User: The target is a nucleotidase from a Nitrosopumilaceae archaeon.

Target sequence: MRIALDVDGVLADVLEMWAGRRGIPKGDARSWYFWKDLGIPADEFYRGLDACWQEWRLIPPTEDRIGEKAAALSELGTVDIVTARTPATDAAVREWLEHHGVPYSKYVSVPSGAQKAELEYDVFIDDSPINAEKITGAGMRVIVYEQPWNAGLDPARYRRVAGLEEAASLLG

Starting minibinder: MASEEFKRRFQALAEEARKKLRKMITDPEIGKLLLRALKAESDAEYSVLVNNRDPSQTEDDLLEMAEDAFEAFLAQMKLYLESQ

Structure prediction before any mutation:
């Protein structure tokens, strides 16, 4: 089994850091384009996420013991990191993964989340409702990592999980 | 079913995004990569919007969602290019 594991919002809680610095509750991020609803320009939002990665040591994991929980996925198959980030953040993301003990086979970075659907995996674990729809539309399986911005996904069509242990149970 | 007017207006938004992206590109190999990313984004977004089953959303509502998607895409590609 080949597993594609996302970073932002699945392993690294980047939005917790981004929102915390601005006094914004993360729970207010109720859609993928929530920055628009808050009147924040797109450029400011995406630069803000990259700025968090420049201080990668401060980014909390989404779960306690994230490395151990991610390692349970490696018992089910080959786990690649599959992310959509600027190349300038690749080194910081790799350092974060190593610091938190997250095992992986390959590190794959694509320019846009939609291009994840062009990759060949048996299952994706991803937080984006947009990516979930695109991956499903390409005929591949996706497990959605629960976040406020994906709460609107139809539970009849998409499986949302509260953590990596639940994701591992669905795949075992 | 998507109307012909919706299809035309969506295609116009996608072409506008393509023109903006081309103006940002200087390296032809990076350009090929990012134009492929735009095609993937555009095709996926169109599919998501036309398969939308929320009857409360009008075609104008869906076109506003398309504008948000292309705005987000262009902001991300601008950062991608700056990081090269």
């Amino acid at each position: 089994m080949r597993i594609a594991l996302d970073v932002d919002g699945v392993l690294a809680d980047v939005l917790e850091m981004w929102a915390g610095r601005r006094g914004i509750p993360k729970g207010d991020a109720r859609s993928w384009y929530f920055w628009k609803d808050l009147g924040i320009p797109a450029d400011e939002f995406y630069r803000g996420l990259d700025a968090c990665w420049q201080e990668w040591r401060l980014i909390p994991p989404t779960e306690d013991r994230i490395g151990e929980k991610a390692a349970a996925l490696s018992e089910l198959g080959t786990v690649d990191i599959v992310t959509a980030r600027t190349p300038a953040t690749d080194a910081a993301v790799r350092e974060w993964l190593e610091h938190h003990g997250v095992p992986y086979s390959k590190y794959v970075s694509v320019p846009s989340g939609a291009q994840k659907a062009e990759l060949e995996y048996d299952v994706f674990i991803d937080d984006s409702p947009i990516n979930a729809e695109k991956i499903t539309g390409a005929g591949m399986r996706v497990i959605v990592y629960e976040q406020p911005w994906n709460a609107g996904l139809d539970p009849a069509r998409y499986r949302r999980v509260a953590g990596l242990e639940e994701a591992a149970s669905l795949l075992g | 079913m998507a109307s012909e007017e919706f299809k035309r207006r969506f295609q116009a938004l996608a072409e506008e995004a393509r023109k903006k992206l081309r103006k940002m590109i200087t390296d032809p190999e990076i350009g090929k990569l990012l134009l492929r990313a735009l095609k993937a984004e555009s095709d996926a977004e169109y599919s998501v919007l036309v398969n939308n089953r929320d009857p409360s959303q009008t075609e104008d509502d869906l076109l506003e969602m398309a504008e948000d998607a292309f705005e987000a895409f262009l902001a991300q590609m601008k950062l991608y290019l700056e990081s090269q």

Advisor: Every structure and every effect on binding here is computed by a prediction model, not measured.

User: Does the binder mutation Ala75Asp reduce binding to the target?

Advisor: Yes, predicted binding falls sharply, so the starting design remains the baseline. Like alanine, Asp75 on the binder's third helix sits against target Ala42 and Asp43, probably bringing like charges too close. Binder Glu71 also loses its salt bridge to target Lys36.

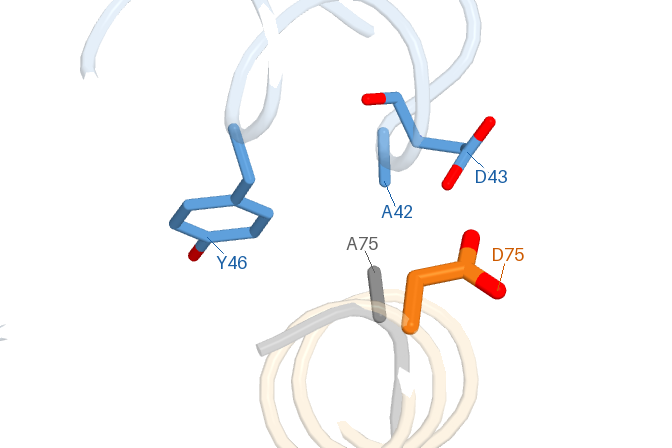
Ala75Asp beside target Ala42, Asp43 and Tyr46, with the old side chain gray, the new one orange and target residues blue. Each close-up shows one of several predicted models, with close polar atoms joined by dashes; the text follows the consensus of the predictions, so the two can differ.

User: Can you help me understand how Val48Asn affects recognition of the target?

Advisor: Predicted recognition improves, and this becomes the baseline. Both side chains, on the second helix, touch target Glu133, but a polar amide plausibly suits that charged neighbour better. Binder Ala40 and Ser47 gain contacts with target Gln115 and Glu133, respectively, and binder Asn51 gains a backbone hydrogen bond with target Arg157.

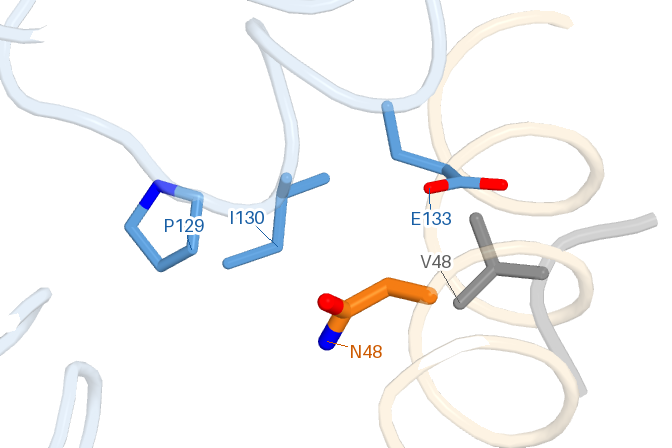
Val48Asn with target Pro129, Ile130 and Glu133.

User: Can I order Ala75Arg without worrying about losing binding?

Advisor: No, expect a large drop, so Ala75 stays. Arginine meets the same target residues, Ala42 and Asp43, without forming a salt bridge. Since both charges fare badly, the likelier problem is fitting anything larger than alanine here.

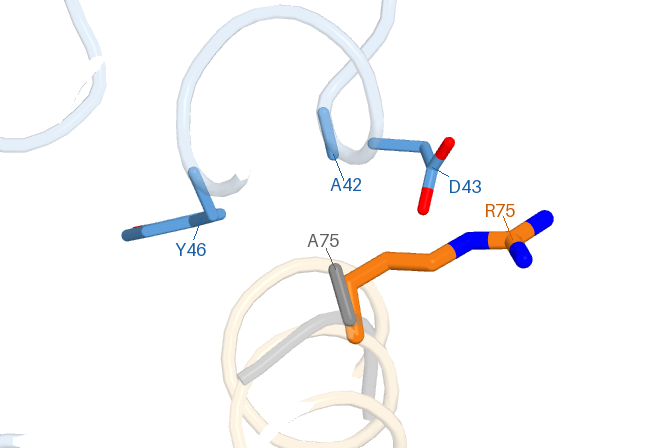
Ala75Arg with target Ala42, Asp43 and Tyr46.

User: Does Met77Gln weaken binding?

Advisor: Yes, in the prediction it does, and the mutation is dropped. Methionine only grazes target Pro111, whereas glutamine hydrogen-bonds to its backbone. That bond may not repay the cost of partly burying a polar group, and binder Asn51 loses its bond with target Arg157.

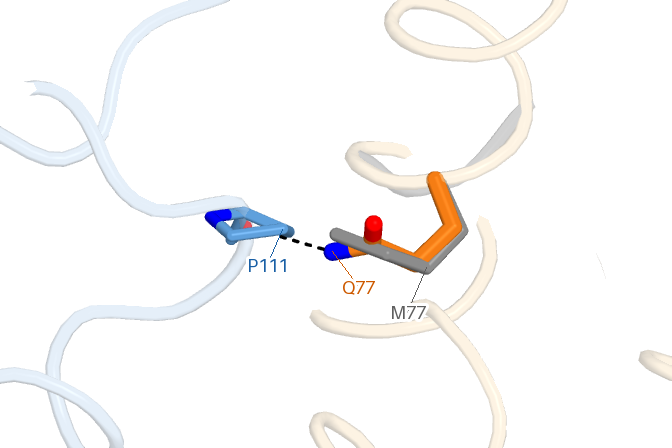
Met77Gln with target Pro111.

User: What does Tyr80Leu do to recognition?

Advisor: Predicted recognition looks essentially the same, so the baseline stands. Leucine rests against target Pro87 and Pro111 as tyrosine does, suggesting that these prolines need no aromatic partner. Binder Leu34 slips away from target Pro111 without evident cost.

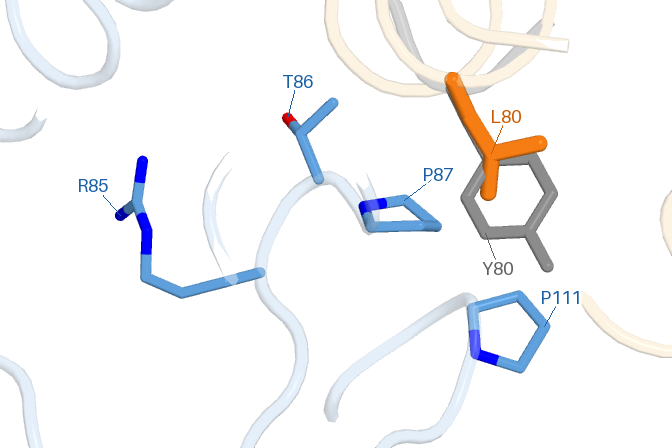
Tyr80Leu with target Arg85, Thr86, Pro87 and Pro111.

User: Can I order Glu45Ile without losing binding?

Advisor: Yes, binding should hold steady, though with no gain the baseline keeps Glu45. The glutamate hydrogen-bonds to target Tyr33, while isoleucine merely brushes target Ile130. That hydrogen bond appears dispensable.

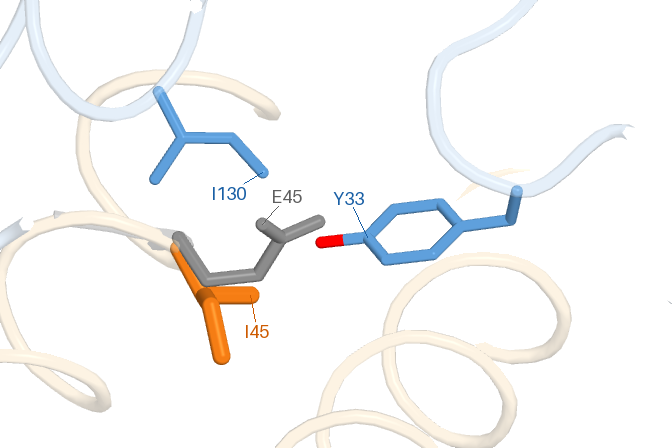
Glu45Ile with target Tyr33 and Ile130.

User: Does Leu79Tyr reduce binding?

Advisor: Yes, the predicted loss is large, and Leu79 is kept. Leucine lies against target Tyr46 and Arg47. Tyrosine keeps Arg47, reaches Thr86 and hydrogen-bonds to Asp50, but gives up Tyr46. Farther along, binder Asp68 and Glu71 lose target Tyr33 and Trp35, respectively, so the bigger ring may unseat the third helix.

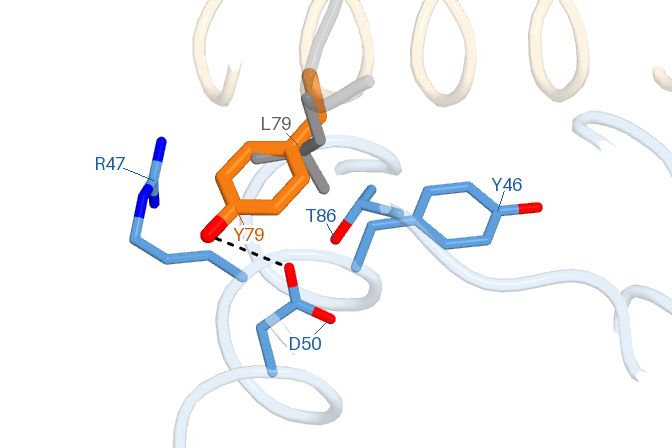
Leu79Tyr with target Tyr46, Arg47, Asp50 and Thr86.

User: I wonder how Ala69Val affects recognition.

Advisor: Recognition suffers in the model, so the baseline is unchanged. Both residues touch target Tyr33, but with valine, binder Glu45 loses its hydrogen bond to that ring's hydroxyl or backbone, and binder Ala40 and Ser47 lose their target contacts. The branched side chain may crowd Tyr33 and shift the neighbouring helix.

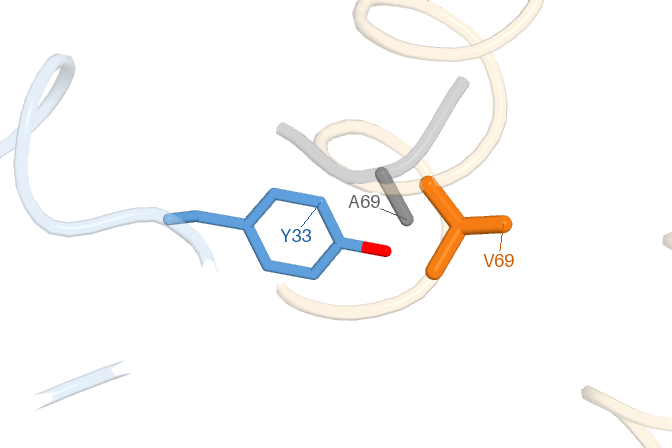
Ala69Val with target Tyr33.

User: Is Glu41Tyr safe to order?

Advisor: Yes, predicted binding holds, although the mutation is not carried forward. Glutamate hydrogen-bonds to target Ser112 and touches Ala114; tyrosine instead hydrogen-bonds to target Tyr33 and leans on Ile130. Binder residues 44 and 45 also gain Ile130, while binder Asn51 loses its bond with target Arg157. The exchanges seem to balance.

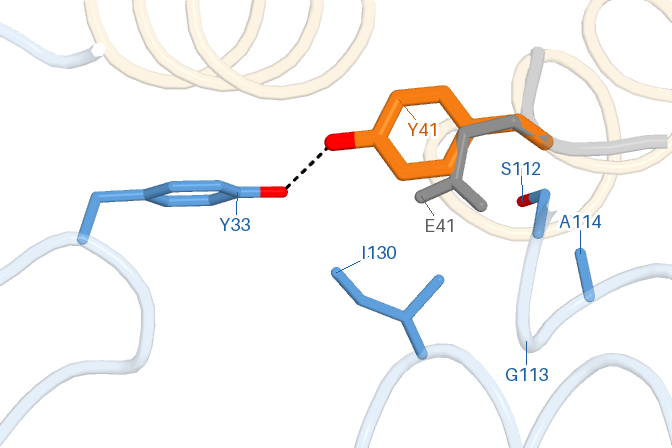
Glu41Tyr with target Tyr33, Ser112, Gly113, Ala114 and Ile130.

User: Does Asp68Phe cost any binding?

Advisor: No, binding is predicted to hold, and the baseline stays put. Aspartate touches target Tyr33 and forms a salt bridge with Lys36; phenylalanine simply lies against Lys36. The bridge may matter little because binder Glu71 also pairs with that lysine.

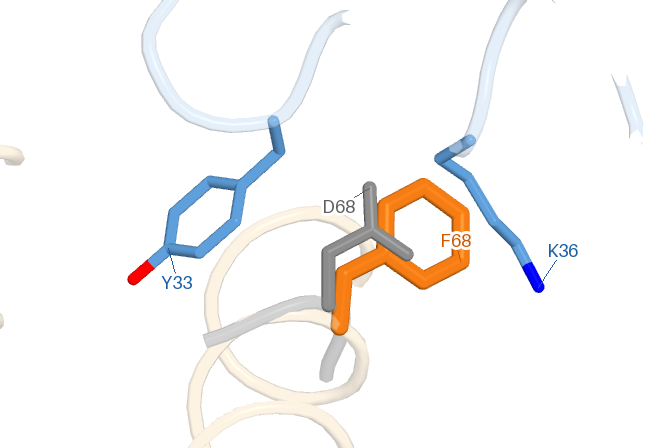
Asp68Phe with target Tyr33 and Lys36.

User: How does Gln84Glu affect recognition?

Advisor: It looks essentially the same in the prediction, so Gln84 remains. This last residue of the binder makes only glancing contact with target Pro87 in either form, probably leaving the added charge in solvent.

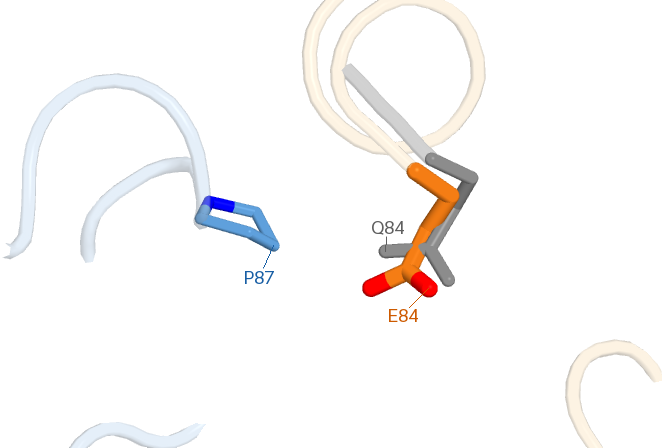
Gln84Glu with target Pro87.

User: Can I order Ala75Gly without worrying?

Advisor: No, binding likely drops, though less than with aspartate or arginine, and alanine stays. Glycine loses target Ala42 and scarcely reaches Asp43, while binder Asn48 and Asn51 lose target Glu133. Alanine's methyl seems to fill a tight space, and it also favors a helix more than glycine does.

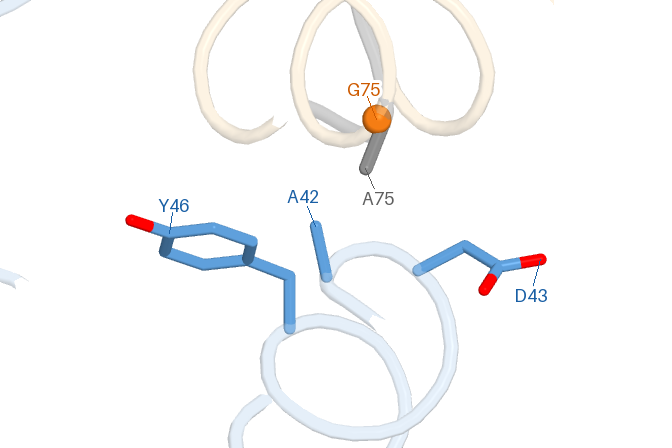
Ala75Gly with target Ala42, Asp43 and Tyr46.

User: Does Glu71Thr reduce binding?

Advisor: No, computed binding holds, leaving the baseline as it is. Threonine keeps target Trp35 but gives up Ala42 and the salt bridge to Lys36. Binder Glu64 now pairs with that lysine, which may compensate.

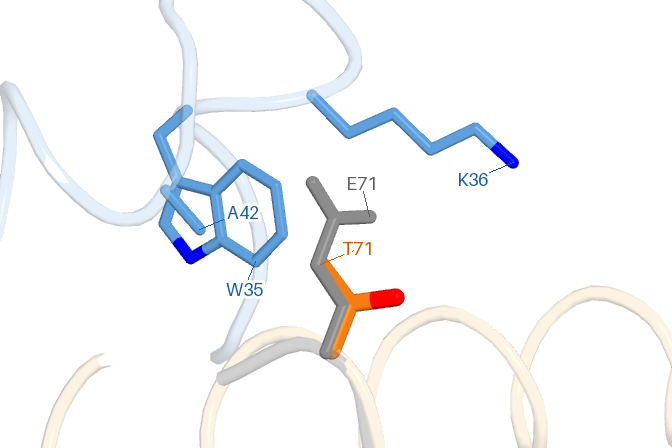
Glu71Thr with target Trp35, Lys36 and Ala42.

User: Can you explain the effect of Tyr80Phe on recognition?

Advisor: Modelled recognition is about the same, and Tyr80 is retained. Phenylalanine keeps the contacts with target Pro87 and Pro111, and nothing else shifts. As with leucine, a hydrophobic surface seems sufficient without the hydroxyl.

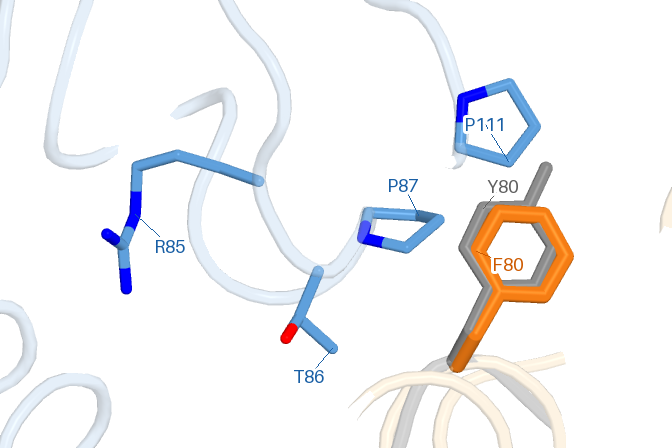
Tyr80Phe with target Arg85, Thr86, Pro87 and Pro111.

User: Can I order Ala44Gly without losing binding?

Advisor: Yes, binding should improve, and this becomes the baseline, together with Asn48. Alanine presses against target Lys134, whereas glycine only skims Ile130, Glu133 and Lys134. Binder Asn48 moves from target Glu133 toward Pro129, and binder Asn51 and Asn52 lose hydrogen bonds with target Arg157. Removing the methyl may let the second helix settle more comfortably, but the contacts alone don't explain the gain.

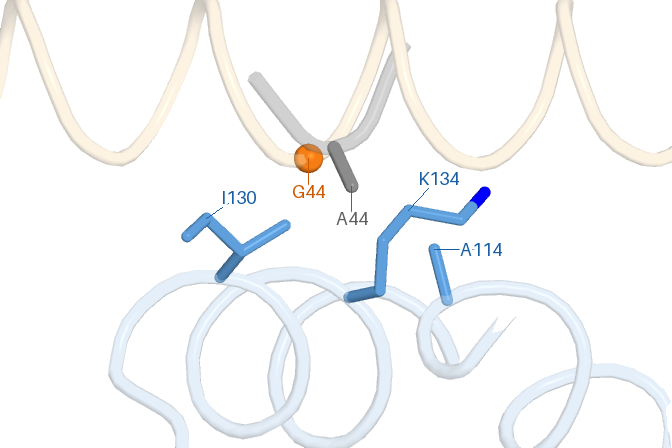
Ala44Gly with target Ala114, Ile130 and Lys134.

User: Does Asn48Trp reduce binding?

Advisor: Yes, predicted binding falls, so Asn48 stays. Tryptophan keeps asparagine's contacts with target Pro129 and Ile130 and adds Leu153, but binder Glu45 no longer rests against target Tyr33. As valine also trails asparagine, this position seems to prefer a modest polar side chain to a hydrophobic one.

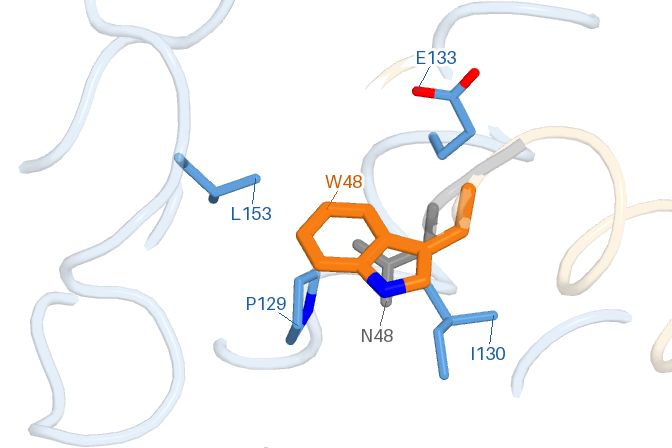
Asn48Trp with target Pro129, Ile130, Glu133 and Leu153.

User: Which design is best overall, and what does this target want from a binder?

Advisor: The best is Ala44Gly/Val48Asn, which has a confidently modelled interface and is predicted to bind better than the start.

Final sequence: MASEEFKRRFQALAEEARKKLRKMITDPEIGKLLLRALKAESDGEYSNLVNNRDPSQTEDDLLEMAEDAFEAFLAQMKLYLESQ

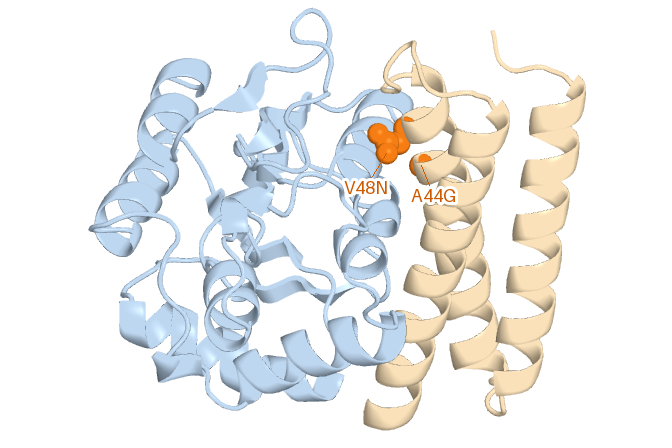
The whole final complex, with the target pale blue, the binder pale orange and the residues changed from the start as orange spheres.

The predictions favor two helices fitted closely to the target. On the binder's third helix, they favor alanine at 75 against target Ala42 and Asp43, alanine at 69 against Tyr33, leucine at 79 against Tyr46 and Arg47, and methionine over glutamine at 77 beside Pro111. Binder position 80 covers target Pro87 and Pro111 about equally well with tyrosine, phenylalanine or leucine.

On the second helix, they favor glycine at 44 and asparagine at 48, facing the target's stretch from Pro129 to Lys134. Binder positions 41, 45, 68, 71 and 84 each tolerate the one substitution tried, and neither Asp68 nor Glu71 seems individually essential for pairing with target Lys36.

The predictions argue against charge, bulk or glycine at binder position 75, valine at 69, and large rings at 48 or 79. An extra hydrogen bond or contact is not enough to justify a mutation, since a good fit appears to count for more.